Client: What is the target, and where does the binder sit?

Consultant: It is a TubC N-terminal docking domain-containing protein from Desulforamulus reducens. The site comprises an exposed strand, the loop after it and a neighbouring helix. All structures and binding changes here are computational predictions, not observations.

Client: The target sequence is: MVKEMEITELLARARSIEINISPRDGQINISMPWDINSVPDPAKEILREIKKNRSQLMGYFALNSNPVDIKLLINALKLQGVRIAPDNNTGFKMFITKDAPGRCNGTAIKLINLLNYHRHMVIDYLAVQGEKQQPG

The starting 67-residue minibinder is: PYLEMHFPENEEDFERLLREYKEAVESIFSKEEVKSMFEFIKKIIEEFAKNKNFSLEKIYKLLEKLQ

Structure prediction before any mutation:
């Protein structure tokens, strides 16, 4: 099971000292009032926890976005060991690496279920990305 | 190394794909990895079957055979 209590507690601790964590452009964005060289020791601990839990934070935000954020969802799955790519026959396919079972597998399962529930949006998103990149 | 996976459209696709996934996992991953990969795949299939209202009895029997 994902340690959801730890993530919500981490977010609350961060907010209490003006560290704001939010999704932006499919990634985790961190805003804080200090320069990198002036970060207080309590904040250093929180930043360390954010880095340590990046995969869980991404999963949390992807599962709780309204409306659904397809870019964030795909990126969150990538951190769980699941890559998403277009497929001419089925719309999209998943590449599941050895890392996927060893991570917070409950979160990965929920993300995959959400991905499939919104499969038409996923297919549309991947089609737009293919036009931009045209990879070989 | 990775397992390529699609969402099946019906129960017959489940049986065929599960057999293909078993062969692929055993071919692609080390012995230490095979068991955890199967458990992860079983969870994906179980959740998908629930969402599609497929016969869970049939799905569990198929998963049992795949060990």
């Amino acid at each position: 099971m994902v340690k959801e209590m730890e993530i919500t507690e981490l977010l609350a601790r961060a907010r209490s000292i003006e560290i704001n964590i939010s999704p932006r452009d499919g990634q985790i964005n961190i805003s804080m009032p200090w320069d990198i060289n002036s970060v207080p020791d309590p904040a250093k601990e929180i930043l360390r926890e954010i880095k340590k839990n990046r995969s869980q934070l991404m999963g949390y935000f992807a599962l709780n976005s309204n409306p659904v954020d397809i870019k964030l969802l795909i990126n969150a799955l990538k951190l769980q060991g699941v890559r998403i790519a277009p497929d001419n026959n089925t719309g999209f396919k998943m590449f599941i690496t050895k890392d996927a079972p060893g991570r917070c597998n409950g979160t990965a399962i929920k993300l995959i279920n959400l991905l499939n529930y919104h499969r038409h949006m996923v297919i549309d998103y991947l089609a737009v990305q293919g036009e931009k990149q045209q990879p070989g | 190394p990775y397992l390529e996976m699609h969402f099946p459209e019906n129960e017959e696709d489940f049986e065929r794909l599960l057999r293909e996934y078993k062969e692929a996992v055993e071919s692609i991953f080390s012995k230490e990895e095979v068991k955890s990969m199967f458990e992860f795949i079983k969870k994906i299939i179980e959740e998908f079957a629930k969402n599609k209202n497929f016969s869970l009895e049939k799905i569990y029997k198929l998963l049992e055979k795949l060990q």

Each trial mutates the parent sequence, the best binder so far. Before I put Phe48→Val and Asn51→Thr on the order sheet, do they hurt binding?

Consultant: No, they are predicted to be essentially neutral, so the parent stays. In the binder's second helix, Val48 still meets target Asn116, while Thr51 preserves the hydrogen bond to target Asn113 and adds contact with Tyr117. The smaller side chains seem able to do the same jobs.

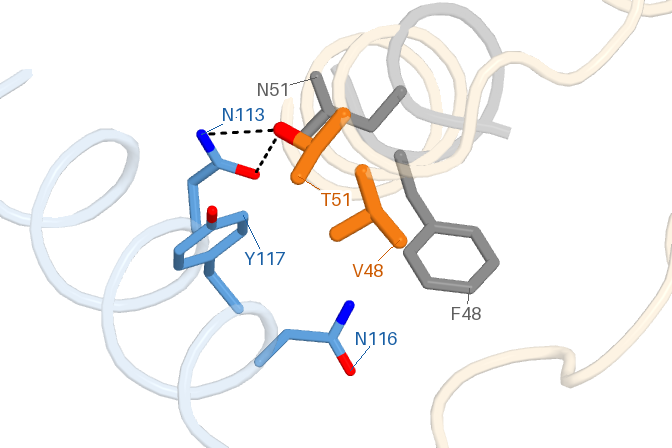
Phe48→Val and Asn51→Thr near target Asn113, Asn116 and Tyr117, with old side chains gray, new ones orange and target residues blue. In every panel, a dashed line is a polar contact in that particular model; the text goes by what most predictions agree on, which may be fewer bonds.

Client: Is complex formation favoured or disfavoured by Glu4→Val, Ser36→Val and Phe40→Ser?

Consultant: Strongly disfavoured in the prediction, with no reliable binding arrangement. The parent's Phe40, in the second helix, rests among target Ile96, Pro101, Ala108, Ile109 and Ile112, a greasy patch serine could hardly fill. Valine also cannot reproduce Glu4's salt bridge to target Lys93, so blame may be shared.

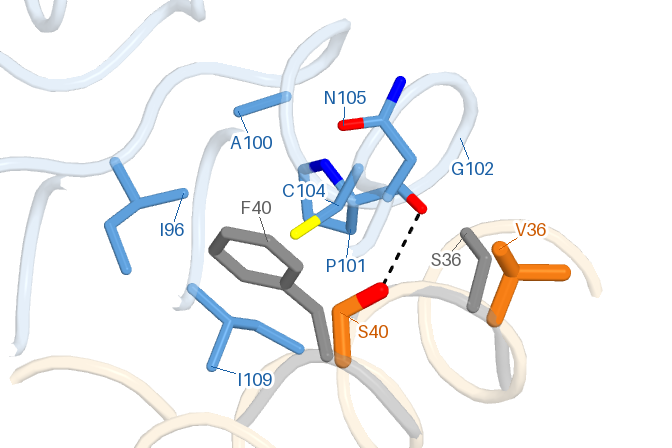
Phe40→Ser and Ser36→Val near target Ile96, Pro101 and Ile109.

Client: Are Leu3→Ile and Met37→Phe expected to enhance or reduce affinity?

Consultant: Expected to reduce it sharply, leaving the binder's placement uncertain. Leu3, in the binder's strand, pairs backbone to backbone with target Ile96, and helical Met37 touches Ile96 and Pro101. Both replacements are hydrophobic, so shape may be the problem.

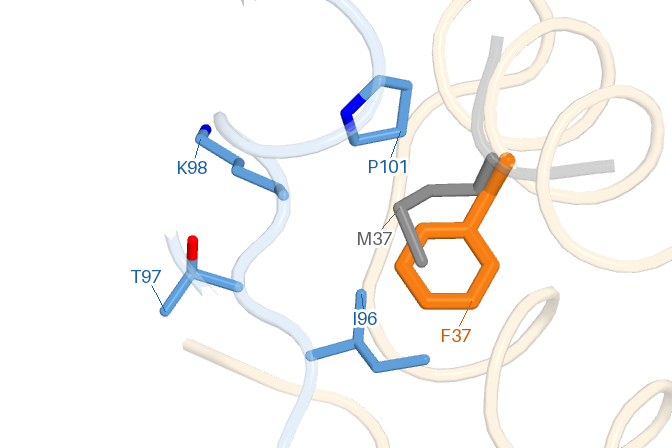
Met37→Phe near target Ile96 and Pro101.

Client: Would ordering Leu3→Phe, Glu4→Gln and Phe40→Gln cost me binding?

Consultant: Yes, predicted binding suffers badly, and no dependable complex emerges. Gln4 lacks the charge that pairs with target Lys93, and Gln40 offers a polar amide to a hydrophobic patch. Their effects cannot be separated from the added bulk at binder position 3.

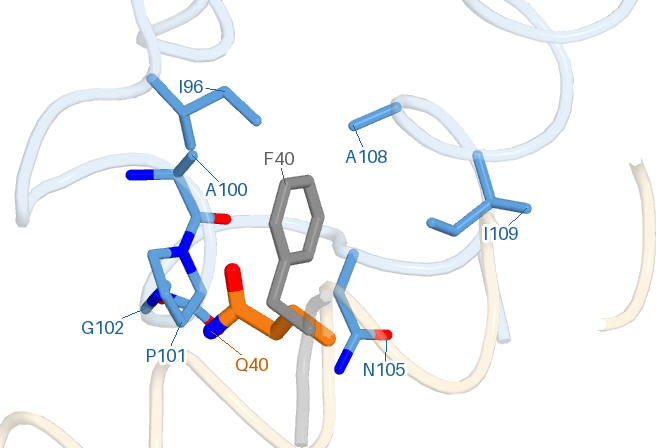
Phe40→Gln, overlaid on the parent's pose, near target Ile96, Ala108 and Ile109.

Client: Do Phe7→Tyr and Lys43→Trp favour or disfavour the complex?

Consultant: They heavily disfavour it in the prediction, and the docking becomes uncertain. Phe7, in the loop after the binder's strand, nestles against target Phe92, Met94, Ile112 and Asn116. A hydroxyl may fit poorly there, or tryptophan may crowd target Ile109, which Lys43 touches.

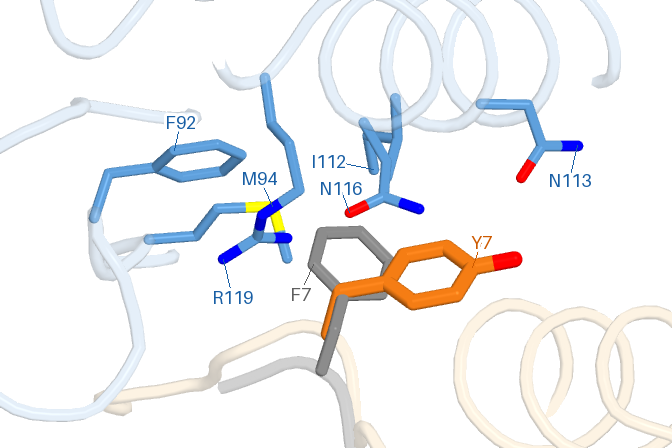
Phe7→Tyr near target Phe92, Met94, Ile112 and Asn116.

Client: Should Phe7→His and Phe29→Tyr be affinity-enhancing or affinity-reducing?

Consultant: Expected to be strongly reducing, without a trustworthy placement. Histidine is smaller and more polar than phenylalanine, plausibly a poor partner for target Phe92 and Met94. Binder loop residue Phe29, which leans on target Lys98, changes too, so the cause is unresolved.

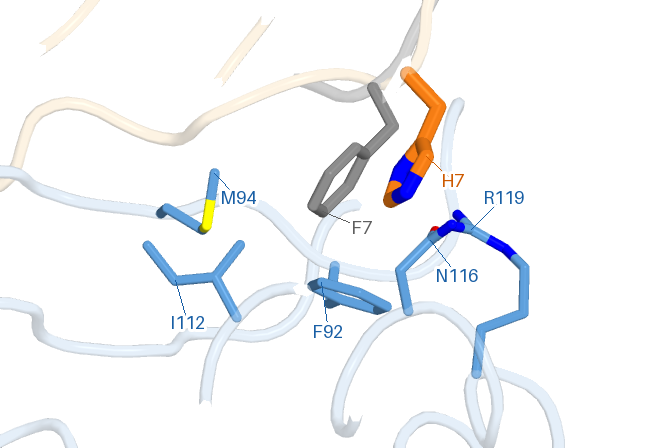
Phe7→His, overlaid on the parent's pose, near target Phe92 and Met94.

Client: Before I order Glu33→Phe, Phe40→Tyr and Glu47→Arg, do they hurt binding?

Consultant: Yes, severely, by prediction, and no convincing complex forms. Phe33 cannot make Glu33's salt bridge to target Lys98, Tyr40 brings a hydroxyl to the greasy patch, and Arg47 reverses a charge beside target Ile109. Any of these could contribute.

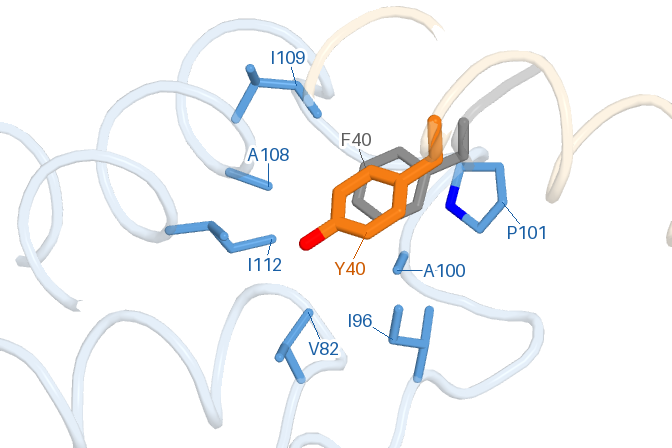
Phe40→Tyr, overlaid on the parent's pose, near target Ile96, Ile109 and Ile112.

Client: Is complex formation favoured or disfavoured by Met37→Tyr and Phe40→Trp?

Consultant: Predicted to be greatly disfavoured, with the binder's position unresolved. The original side chains sit a helical turn apart, both against target Ile96 and Pro101. Enlarging them together may overfill that space.

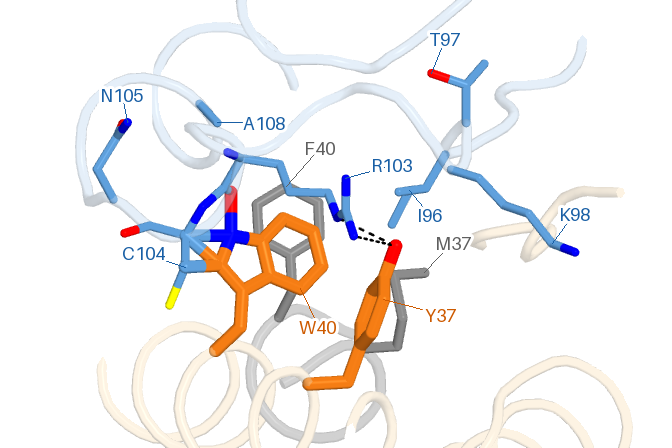
Met37→Tyr and Phe40→Trp near target Ile96, Cys104 and Ala108.

Client: Are Phe7→Tyr, Glu33→Lys and Asn51→His expected to raise or lower affinity?

Consultant: Expected to lower it, so the parent remains the starting design. Tyr7 only grazes target Thr90 and Phe92, giving up phenylalanine's snug seat. Lys33 trades the salt bridge with target Lys98 for a hydrogen bond to Ala100's backbone, and His51 leaves target Asn113 for Asn116. Binder Met37 also loses target Ile96 and Pro101. The new contacts apparently fail to compensate.

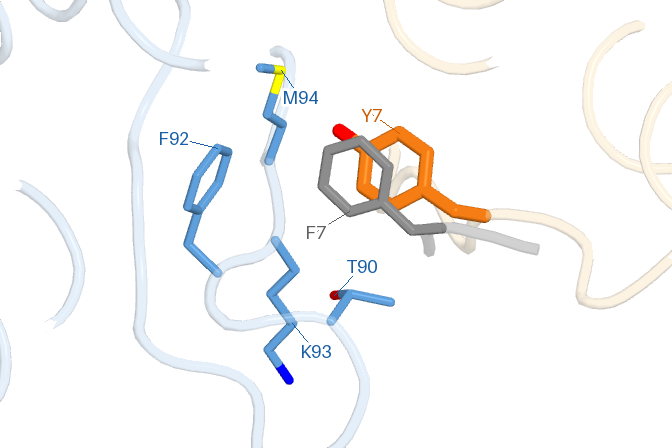
Phe7→Tyr near target Thr90 and Phe92, with the old binder overlaid on the new pose.

Client: If Phe38→Met and Asn51→Met go on the order sheet, does binding suffer?

Consultant: No, predicted binding improves, and this becomes the parent sequence. Met51 gives up the hydrogen bond to target Asn113 and lies against Asn116 and Tyr117, where a long, flexible nonpolar chain may cover more surface. Binder Ile44 also exchanges target Ile109 for Met94. Position 38 has no steady target contact before or after, though an indirect contribution is possible.

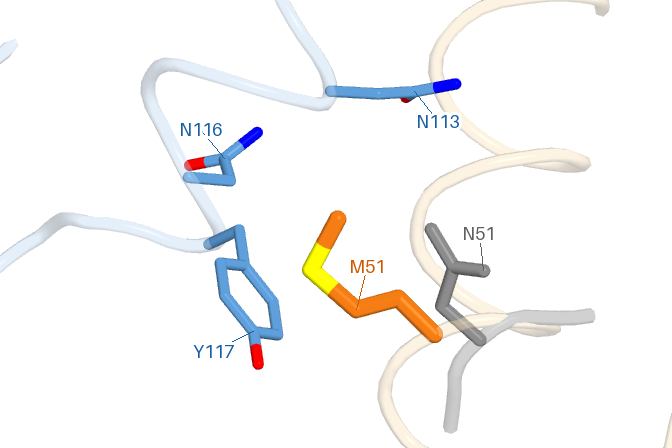
Asn51→Met near target Asn113, Asn116 and Tyr117.

Client: Is the complex favoured or disfavoured by Phe29→Trp, Glu47→Asn and Phe48→Tyr?

Consultant: Favoured in the prediction, and all are carried into the new parent. Phe29 touches only target Lys98, whereas the larger Trp29 also reaches Ile96 and Pro101 and hydrogen-bonds to Lys98's backbone, something phenylalanine's ring cannot do. Asn47 adds a hydrogen bond to target Asn113, which Glu47 merely touches, and Tyr48 keeps the Asn116 contact. Binder Pro1 also pairs with target Lys98's backbone. Both ends of the site seem better secured, though no single mutation can take the credit.

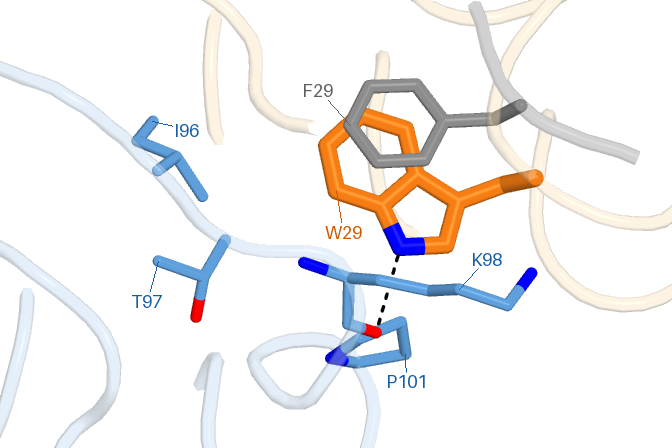
Phe29→Trp near target Ile96, Lys98 and Pro101.

Client: Are Met5→Phe, Lys43→Glu and Ile44→Val expected to enhance or reduce affinity?

Consultant: Expected to do neither, so the parent stays. Phe5 retains the strand's backbone bond to target Met94 and its contacts with Met94 and Ile96. Glu43 still meets target Ile109, and the shorter Val44 keeps Ile112 but loses Met94. Elsewhere, binder His6 gains a hydrogen bond to target Asp87 while Trp29 slips off Ile96, so gains and losses may cancel.

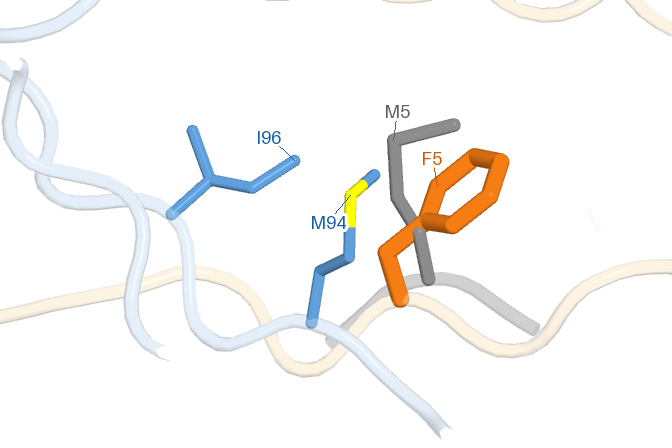
Met5→Phe near target Met94 and Ile96.

Client: Before I order Trp29→Phe, Asn47→Glu and Met51→Asn, do they hurt binding?

Consultant: Yes, predicted binding falls steeply. These restore the starting residues: Phe29 retains only its touch on target Lys98, Glu47 loses the hydrogen bond to Asn113, and Asn51 leaves Asn116 and just brushes Asn113. Binder Met38 and Tyr48 remain, so the earlier gains probably depend on the reverted positions as a group.

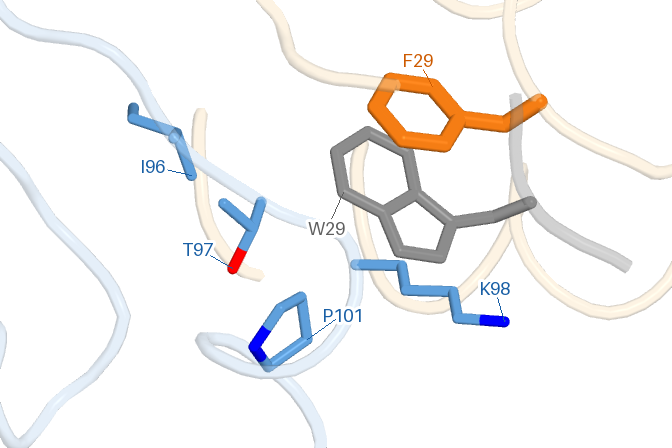
Trp29→Phe near target Ile96, Lys98 and Pro101.

Client: Do Glu4→Ala, Phe7→Tyr and Tyr48→Ile favour or disfavour complex formation?

Consultant: They strongly disfavour it in the prediction. Ala4 keeps target Phe95 but loses the Lys93 salt bridge. Tyr7 leaves target Phe92 and Met94, resting against Asn116 and Arg119, as though its hydroxyl prefers polar company. Ile48 scarcely reaches target Asn116, but valine is tolerated there in an earlier trial, so I suspect the other mutations more.

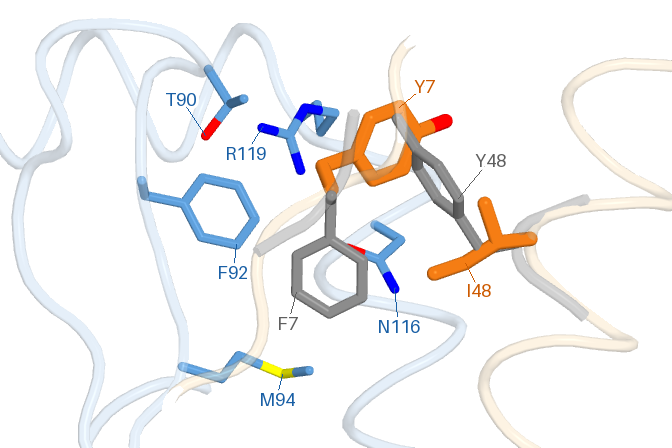
Phe7→Tyr and Tyr48→Ile near target Phe92, Met94, Asn116 and Arg119.

Client: Should Tyr2→Pro and Lys43→Glu be affinity-enhancing or affinity-reducing?

Consultant: Expected to be reducing. Pro2 still touches target Phe95 and Glu43 still touches Ile109, but binder Pro1 loses its backbone bond and contact with target Lys98. Glu43 also appears in a neutral trial, which casts suspicion on proline, whose constrained backbone suits strands poorly.

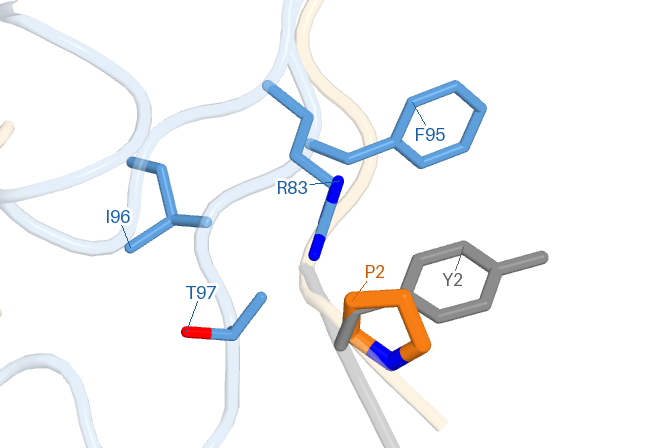
Tyr2→Pro near target Phe95 and Thr97.

Client: Would putting Pro1→Ser, Leu3→Phe and Phe7→Tyr on the order sheet hurt binding?

Consultant: Yes, the predicted loss is large, with no reliable docking. The parent's Pro1 and Leu3 hold the strand against target Lys98 and Ile96, while Phe7 meets Phe92 and Met94. Phe3 and Tyr7 each recur in weaker designs, but always alongside other mutations.

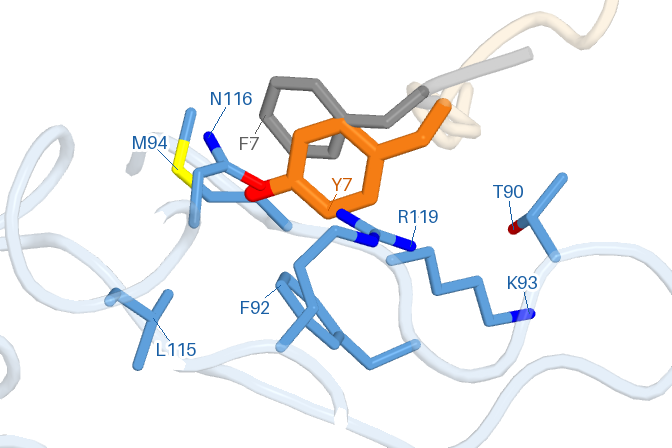
Phe7→Tyr, overlaid on the parent's pose, near target Phe92, Met94 and Asn116.

Client: Is complex formation favoured or disfavoured by Phe40→Leu and Asn47→Phe?

Consultant: Strongly disfavoured, by prediction. Leu40 touches target Ile109 and Ile112 but loses Ile96, Cys104 and Ala108, suggesting that hydrophobicity alone cannot replace the ring's reach. Phe47 finds target Phe92, Met94 and Asn116 but forfeits the hydrogen bond to Asn113.

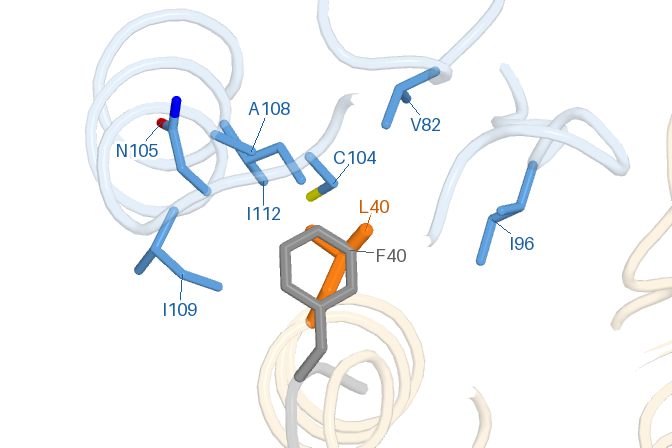
Phe40→Leu near target Ile96, Cys104, Ala108 and Ile109.

Client: Are Tyr2→Ser and Pro8→Ala expected to enhance or reduce affinity?

Consultant: Expected to reduce it greatly, so the parent stays. Ser2 still meets target Phe95 and adds Thr97, while Ala8 loses proline's faint touch on Thr90. The binder shifts, and its Leu3 and Trp29 both lose target Ile96. Tyrosine's ring or proline's loop rigidity may help position the strand, but the contacts do not settle which.

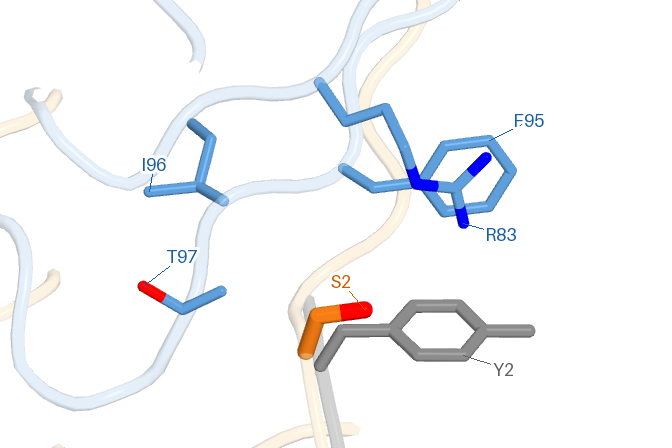
Tyr2→Ser near target Phe95 and Thr97.

Client: Which design is best overall?

Consultant: The one carrying Phe29→Trp, Phe38→Met, Glu47→Asn, Phe48→Tyr and Asn51→Met. It is predicted to bind far better than the starting design, with a confidently modelled interface.

Its sequence is: PYLEMHFPENEEDFERLLREYKEAVESIWSKEEVKSMMEFIKKIIENYAKMKNFSLEKIYKLLEKLQ

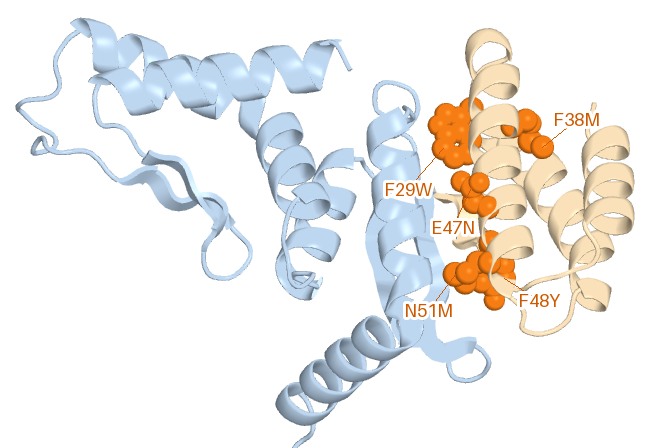
The final complex, with the target pale blue, the binder pale orange and side chains that differ from the start as orange spheres.

Client: What does this target want from a binder?

Consultant: The predictions favour a binder strand paired with the backbone of target Met94, Ile96 and Lys98, carrying Tyr2 against Phe95, Leu3 against Ile96 and acidic Glu4 beside Lys93. They favour plain phenylalanine rings at binder position 7, against target Phe92 and Met94, and position 40, between target Ile96 and the helix.

Around that core, they favour binder Trp29 for reach and hydrogen bonding at the target's loop, Asn47's amide for target Asn113, and nonpolar Met51 against target Asn116. Binder positions 5, 43, 44 and 48 accept some substitutions.

Since mutations come in groups, individual attributions remain inferences. Still, the predictions argue against polar or resized side chains at binder positions 7 and 40, aromatics at 37, replacing Tyr2 or Leu3, and removing Glu4's charge.